# Side-chain swaps in a nanobody directed at a DUF4364 protein

A lysine stands at the centre of this site, with a hydrophobic patch on one side and an arginine and a glutamate on the other. The target is a DUF4364 domain-containing protein from Eubacteriales, possibly a single domain of it, and the binder is a nanobody. All structures and outcomes here are computed, and none has been tested experimentally.

Target sequence: MSEISIAESKIQILYLVDRAPGVSYHLLMEKCMESLYTDFFTFSRAYEELISGNLMDKSQSGAFAGDSVVGSTENLTLTDGGRAVLKDLMSSLSASLIQHLNETADTIIEEVSKNSGITASLELTEDNKYRVNLAYKGDGKPFSATLTVDDEETAMKLCKNWKECCTKASGELIKLITGS

Starting nanobody: QVQLVESGGGLVQTGGSLRLSCAASGRTSIIYGIGWFRQAPGKEREFVSSIEWNSGNTFYANSVKGRFTISRDNAKNTVYLQMNSLKAEDTAVYYCAAAVFFSPLPEDEGEYLYWGQGTQVTVSS

Folding the sequences together gives this model.
Amino acid sequence: MSEISIAESKIQILYLVDRAPGVSYHLLMEKCMESLYTDFFTFSRAYEELISGNLMDKSQSGAFAGDSVVGSTENLTLTDGGRAVLKDLMSSLSASLIQHLNETADTIIEEVSKNSGITASLELTEDNKYRVNLAYKGDGKPFSATLTVDDEETAMKLCKNWKECCTKASGELIKLITGS
Amino acid sequence: QVQLVESGGGLVQTGGSLRLSCAASGRTSIIYGIGWFRQAPGKEREFVSSIEWNSGNTFYANSVKGRFTISRDNAKNTVYLQMNSLKAEDTAVYYCAAAVFFSPLPEDEGEYLYWGQGTQVTVSS
């Protein structure tokens, strides 16, 4: 049972999004539940009410195939109203809460920086096949691959799932080629 | 930070009336709305009425509709709860509370960040 009220969850969300503009819904939710001990129901209500109340905006970003958007994520920013309310509330927040929020925000920022080197795209070729470009720049060990597939659905799945698979896939390829 | 102070409670006979006041001070510019809640001994706190600060929209629990009226004096940063036709079941400590965010469910205590100390209302036969 969460001890955090809807209003308190709204404060936490506003703070974290202010510190990490563009954070995805899923990453924000994960960190609020894991690090700030907010149950999903409370978080979800607070999130929806911040959007409905025009204190926070969501936008979509996606992988592209030529002129087409393939896959999307919701990315969060505060409105001017959200920033103003947060500024007015800051003096009433305890030092221990601010410390926990800053620590949580730091982990969000670190994870966003890690994931910023992950890209995927597809394009339709002249012979009606799909060229998929996958890239990962993690920790000075860049990996990129270009694949051609016949099927749009497969190309879209490659782009959509690349973020989750990129470190495993490069390792499995190495094992396959070296015979390990 | 918002401070809320209730006043106007007391002892009244069934069928009588009382007017409660909730005076807001501090950073009242952040107030989205004021709600009244009440708690009888041994019972959970329950919603009574609320008013949105700027729009003036009002909300009432079914148990008080037609008997209670909530209003706001913008010049004084004060919200009033006029309680008419009082019944024994209206006996409770009455709390005012302030929401600072959009609150589509004004009856939910979780929407309110700041709370007053409460004022006792006792309705005797």
């Amino acid at each position: 049972m969460s001890e955090i009220s809807i209003a308190e969850s709204k404060i936490q969300i506003l703070y974290l999004v202010d510190r990490a503009p563009g954070v995805s819904y899923h990453l924000l939710m994960e960190k609020c539940m894991e690090s700030l001990y907010t149950d999903f129901f409370t978080f979800s209500r607070a999130y929806e009410e911040l959007i409905s109340g025009n204190l926070m905006d969501k936008s979509q970003s996606g992988a592209f195939a030529g002129d087409s958007v393939v896959g999307s994520t919701e990315n969060l920013t505060l409105t001017d109203g959200g920033r103003a309310v947060l500024k007015d509330l800051m003096s009433s927040l305890s030092a221990s809460l601010i410390q926990h929020l800053n620590e949580t925000a730091d982990t969000i920022i670190e994870e966003v920086s890690k994931n910023s080197g992950i890209t995927a795209s597809l394009e339709l070729t002249e012979d009606n096949k799909y060229r998929v470009n996958l890239a990962y720049k993690g920790d000075g060990k860049p990996f990129s691959a270009t694949l051609t597939v016949d099927d749009e659905e497969t190309a879209m799945k490659l782009c959509k799932n690349w973020k989750e698979c990129c470190t495993k896939a490069s390792g499995e390829l190495i094992k396959l080629i070296t015979g390990s | 930070q918002v401070q809320l102070v209730e006043s106007g409670g007391g002892l009244v006979q069934t069928g009588g009336s009382l007017r409660l006041s909730c005076a807001a001070s501090g950073r009242t510019s952040i107030i989205y709305g004021i709600g009244w809640f009440r708690q009888a001994p041994g019972k959970e706190r329950e919603f009574v009425s609320s008013i949105e600060w700027n729009s003036g929209n009002t909300f009432y629990a079914n148990s008080v509709k037609g008997r209670f009226t909530i209003s706001r004096d913008n010049a004084k940063n004060t919200v009033y709860l006029q309680m008419n036709s009082l019944k024994a079941e209206d006996t409770a400590v009455y709390y005012c509370a302030a929401a600072v965010f959009f609150s589509p469910l004004p009856e939910d205590e979780g929407e309110y960040l700041y709370w007053g100390q409460g004022t006792q209302v006792t309705v005797s036969s």

Numbering is sequential along each chain, not by an antibody scheme. The central lysine is the target's Lys10. The nanobody's CDR3 covers most of the largely helical site, while CDR1 reaches the target's Asp88. Each design is built on, and compared with, the best one so far, called the incumbent. Swapped residues always belong to the nanobody.

## 1. Leu105 to Pro

Leu105, in CDR3, only grazes the target's Arg45. Swapping it for Pro is strongly disfavored by the calculation, and no reliable binding mode emerges. So faint a contact hardly explains this; more likely, a third consecutive proline distorts the loop.

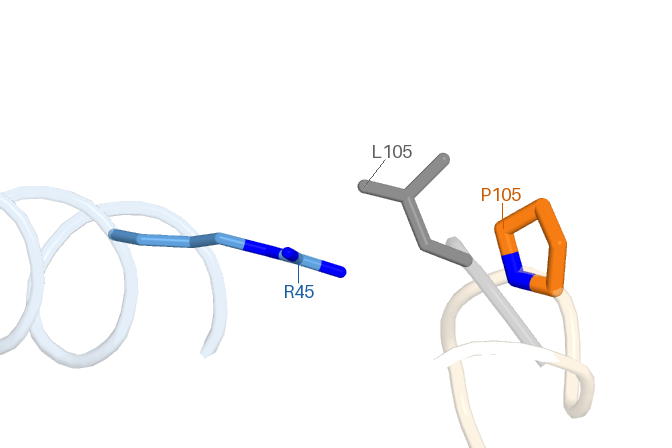
Leu105 to Pro near the target's Arg45, with the old side chain gray, the new one orange and target residues blue. Here and below, any dashes link polar atoms that lie close in one sampled model; the text follows the consensus of the predictions, so the two can differ.

## 2. Leu113 to Ile

Leu113, late in CDR3, rests against the target's Ala7 and Ile11. The swap to Ile is predicted to be neutral, so Leu stays. Ile touches the same residues, suggesting that either aliphatic shape can cover this edge of the hydrophobic patch.

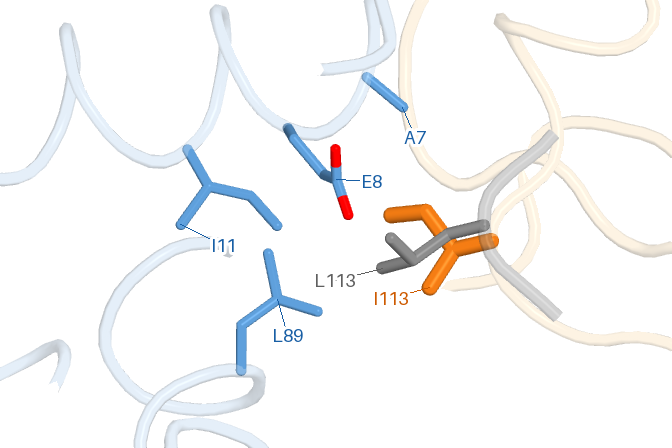
Leu113 to Ile, with the target's Ala7, Glu8, Ile11 and Leu89.

## 3. Pro104 to Phe, Glu111 to Ser

In CDR3, Pro104 lies against the target's Glu49, while Glu111 forms salt bridges with the target's Lys10 and Arg45, despite Glu49's like charge nearby. The predicted effect is strongly negative, leaving the nanobody's placement uncertain. Losing the carboxylate between two positive residues is a plausible cause, though the bulky Phe may contribute.

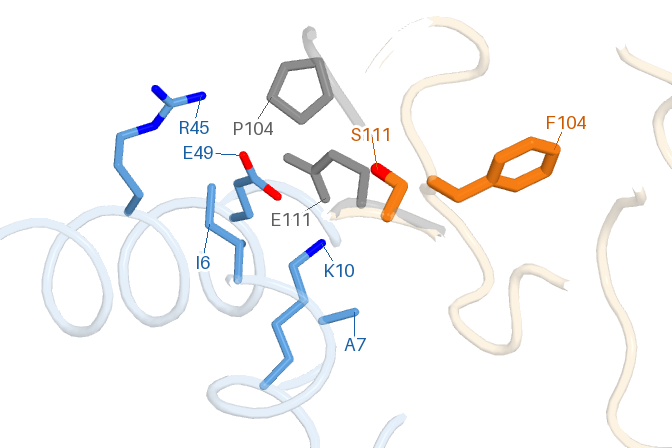
Pro104 to Phe and Glu111 to Ser, with the target's Lys10, Arg45 and Glu49.

## 4. Phe101 to Leu, Leu113 to Pro

Phe101 of CDR3 sits among the target's Ala7, Lys10, Ile11, Leu14, Leu55, Val85 and Leu89, and Leu113 adjoins it on Ala7 and Ile11. This design is a much poorer predicted binder, with no dependable pose. Leu may underfill the ring's pocket, or Pro may disturb the backbone.

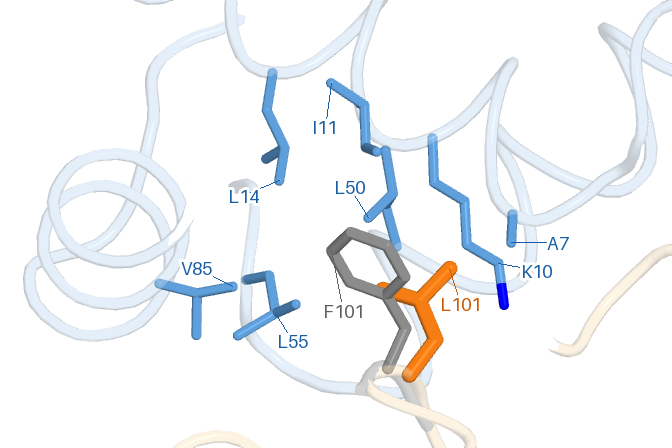
Phe101 to Leu, overlaid on the incumbent's pose, with the target's Lys10, Ile11, Leu14 and Leu55.

## 5. Phe101 to Met, Gly110 to Tyr, Tyr114 to Ala

Within CDR3, Phe101 fills the hydrophobic pocket, Gly110 hydrogen-bonds backbone to backbone with the target's Ile6 and Ala7, and Tyr114 brushes its Leu89 and Ser92. Together the swaps are predicted to destabilize the complex severely, and no clear pose results. Removing the pocket's ring and crowding a close backbone approach are both possible reasons.

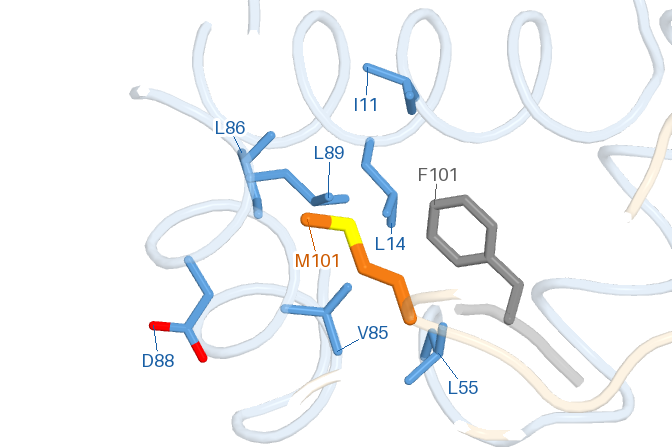
Phe101 to Met, overlaid on the incumbent's pose, with the target's Ile11, Leu14, Val85 and Leu89.

## 6. Gly110 to Ser

Here Gly110, the backbone partner of the target's Ile6 and Ala7, changes alone. The swap is predicted to be highly deleterious. Yet Ser keeps those bonds and adds packing and a hydrogen bond to Ile6, while the nanobody's Phe102 loses the target's Ser52. The contacts do not explain so large a penalty; the loop may need a backbone shape that only glycine adopts easily.

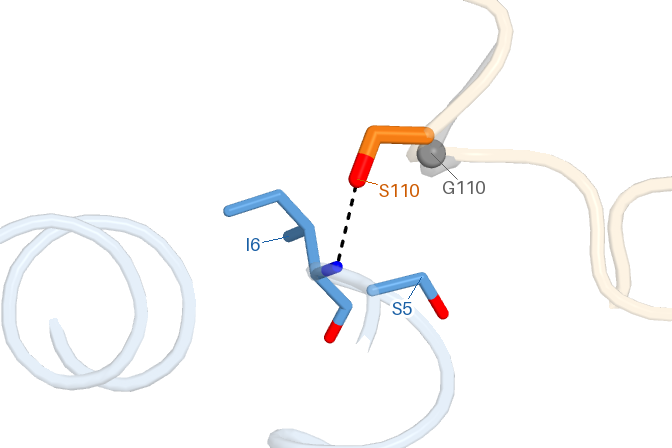
Gly110 to Ser beside the target's Ser5 and Ile6.

## 7. Phe101 to Ile, Phe102 to Gly, Asp108 to Asn

Beside Phe101 in its pocket, Phe102 covers the target's Ser52 and Gly53 and hydrogen-bonds through its backbone to Lys10. Further along CDR3, Asp108 pairs with the target's Arg45. The calculation heavily disfavors the combination and finds no convincing pose. Both rings and a charge disappear at once, so the blame cannot be apportioned.

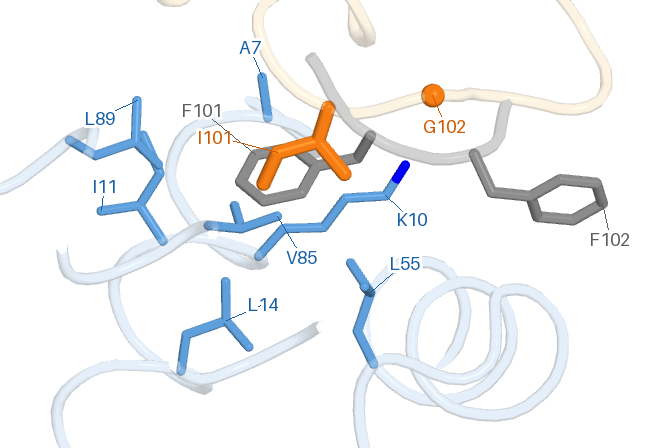
Phe101 to Ile and Phe102 to Gly, with the target's Lys10, Ile11, Leu14 and Leu55.

## 8. Ile30 to Leu, Ser103 to Ala

Ile30, in CDR1, leans on the target's Asp88, whereas Ser103, in CDR3, has no lasting target contact. The predicted effect is positive, and both swaps enter the incumbent. Leu30 now reaches the target's Leu89 as well, although the nanobody's Val100 loses that contact, and Ala103 makes no steady contact. Better hydrophobic coverage by Leu30 may be responsible, but an effect of Ala103 on the loop is also possible.

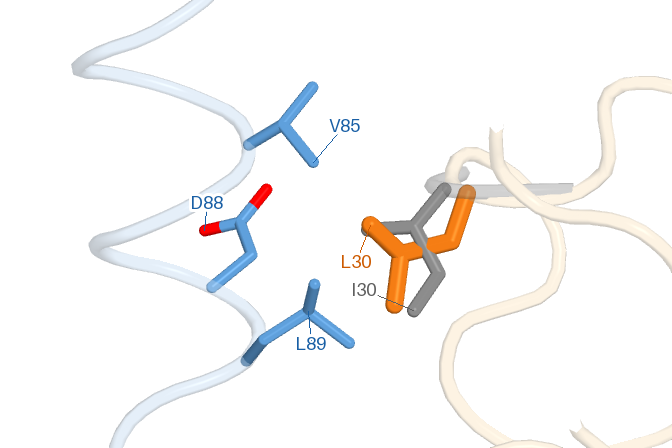
Ile30 to Leu, with the target's Val85, Asp88 and Leu89.

## 9. Pro104 to His, Gly110 to Leu, Glu111 to Arg

Pro104 touches the target's Glu49, Gly110 meets its backbone, and Glu111 bridges its Lys10 and Arg45. The result is a far poorer predicted binder that cannot be placed with confidence. Arg111 would probably face repulsion from both former partners, and Leu110 replaces a glycine that did not tolerate even Ser.

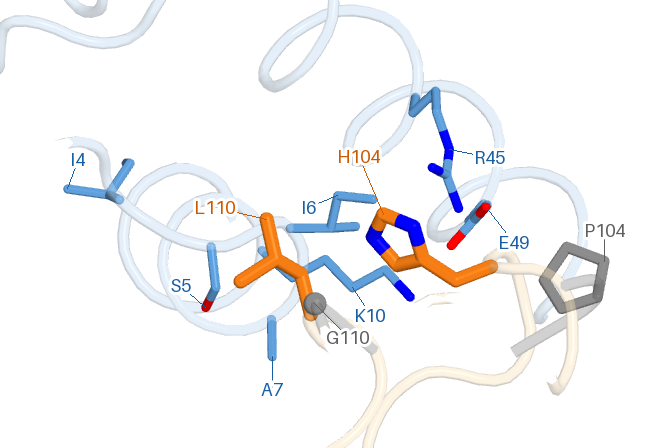
Gly110 to Leu and Pro104 to His, overlaid on the incumbent's pose, with the target's Ile6, Ala7, Arg45 and Glu49.

## 10. Leu105 to Tyr

Leu105, with its glancing contact to the target's Arg45, is swapped for an aromatic residue. This is predicted to be beneficial, and Tyr105 is carried forward. It touches the target's Arg45 and Glu49 only lightly, so contacts say little about the gain. A ring with a polar tip may suit this charged rim, or may support the loop.

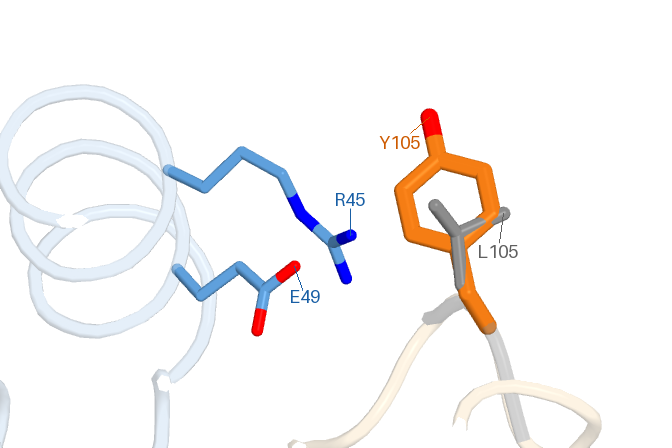
Leu105 to Tyr near the target's Arg45 and Glu49.

## 11. Arg27 to Gln, Gly33 to Ala, Pro104 to Lys

In CDR1, Arg27 forms a salt bridge with the target's Asp88 and Gly33 makes no steady contact; in CDR3, Pro104 rests on the target's Glu49. The swaps are predicted to stabilize the complex, and all three join the incumbent.

Gln27 hydrogen-bonds to the Asp88 backbone, and Ala33 stays clear of the target. Lys104 keeps the packing on Glu49 and adds a hydrogen bond from its own backbone, which has the amide hydrogen that proline lacks. The nanobody's Phe101 trades the target's Val85 for Leu50, and Glu111 gains packing on Ile6 as Gly110 loses its bond there. The new backbone bond may help, but no swap is tested alone.

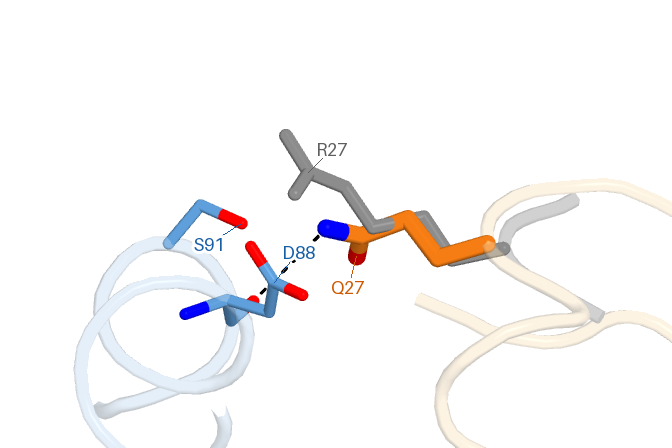
Arg27 to Gln, with the target's Asp88 and Ser91.

## 12. Ala103 to Thr, Gly110 to Thr

Ala103 now skims the target's Lys10 and Glu49, and Gly110 retains its backbone bond to Ala7. The pair is predicted to be very deleterious, and the pose becomes unreliable. Given the result with Ser110, the lost glycine is the likelier cause, though Thr103 may also crowd the loop.

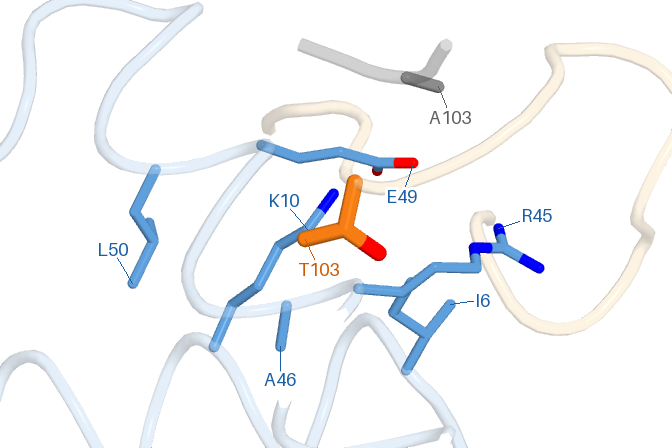
Ala103 to Thr, overlaid on the incumbent's pose, with the target's Lys10, Arg45 and Glu49.

## 13. Phe101 to Val, Ala103 to Leu

Phe101 occupies the pocket, while Ala103 lies loosely by the target's Lys10 and Glu49. The calculation strongly disfavors this design. Val101 reaches only Lys10, and Leu103 adds no firm contact. Elsewhere, the nanobody's Leu30 loses a contact with the target's Val85 and Glu111 loses Ile6, though framework Gln1 gains a hydrogen bond to Ser92. The vacated pocket is the most likely explanation.

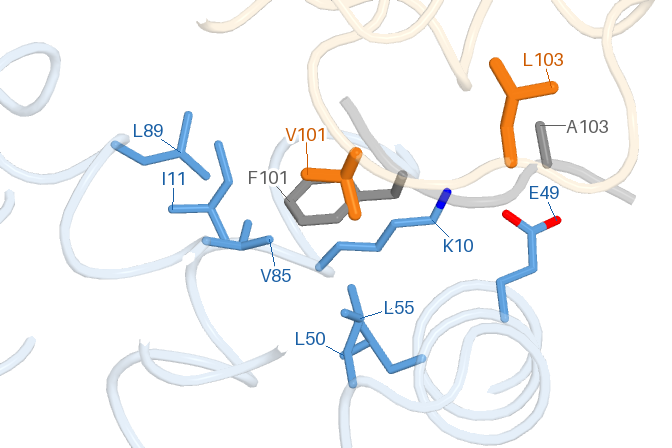
Phe101 to Val and Ala103 to Leu, with the target's Lys10, Ile11, Glu49 and Leu55.

## 14. Tyr112 to Arg, Leu113 to Phe

Tyr112, in CDR3, makes marginal contact with the target's Ala7, and Leu113 covers Ala7 and Ile11. A large negative effect is predicted, with no trustworthy pose. Phe may be too big where Leu and Ile fit, or Tyr112 may be needed to brace the loop.

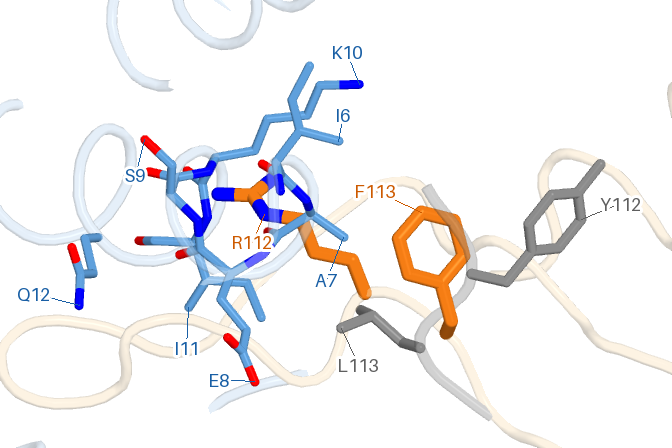
Tyr112 to Arg and Leu113 to Phe, overlaid on the incumbent's pose, with the target's Ala7, Glu8 and Ile11.

## 15. Tyr105 to Asp, Tyr112 to Asn

Both tyrosines are peripheral, Tyr105 near the target's Arg45 and Glu49, and Tyr112 near its Ala7. Replacing them is predicted to destabilize the complex greatly, and the binding mode is left unresolved. Such light contacts do not account for this. The rings may shape CDR3, or Asp105 may be repelled by Glu49.

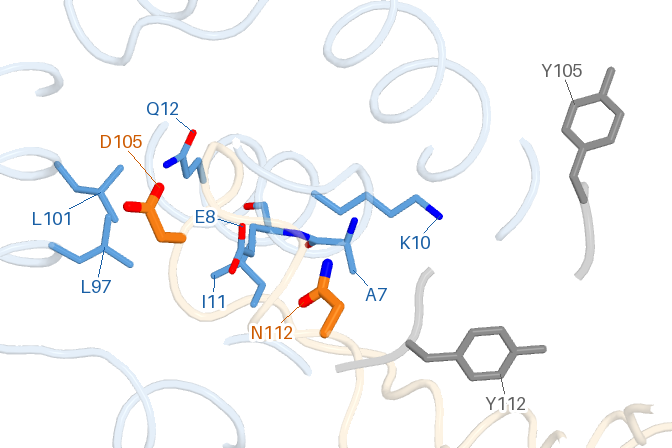
Tyr105 to Asp and Tyr112 to Asn, overlaid on the incumbent's pose, with the target's Ala7, Glu8, Lys10 and Ile11.

## What the predictions favor

Design 11 is the best overall, a much better predicted binder than the start, with a confidently modelled interface. It carries Gln27, Leu30, Ala33, Ala103, Lys104 and Tyr105.

Final nanobody: QVQLVESGGGLVQTGGSLRLSCAASGQTSLIYAIGWFRQAPGKEREFVSSIEWNSGNTFYANSVKGRFTISRDNAKNTVYLQMNSLKAEDTAVYYCAAAVFFAKYPEDEGEYLYWGQGTQVTVSS

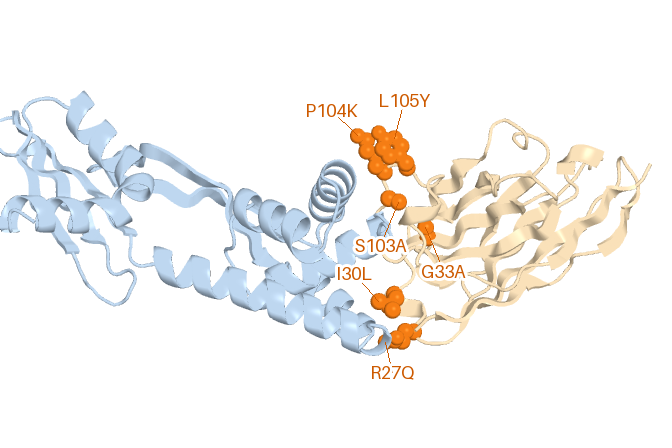
The final complex, with the target pale blue, the nanobody pale orange and side chains that differ from the start as orange spheres.

The predictions favor a large aromatic residue at nanobody position 101, filling the pocket around the target's Ile11, Leu14, Leu55 and Leu89, although it was never swapped alone. Around it, the best design has Phe102 over the target's Ser52 and Gly53, and aliphatic residues at 30, 100 and 113, the last accepting Leu or Ile. On the charged side, it keeps acidic residues at 108 and 111 facing the target's Arg45 and Lys10, and a backbone hydrogen bond from 104 to Glu49. Gly is favored at 110 and Tyr at 105, while the salt bridge to the target's Asp88 appears dispensable.

The calculation argues most directly against a side chain at 110 and proline at 105. Evidence from combined swaps also warns against shrinking 101, removing or reversing the charge at 111, and replacing Tyr112.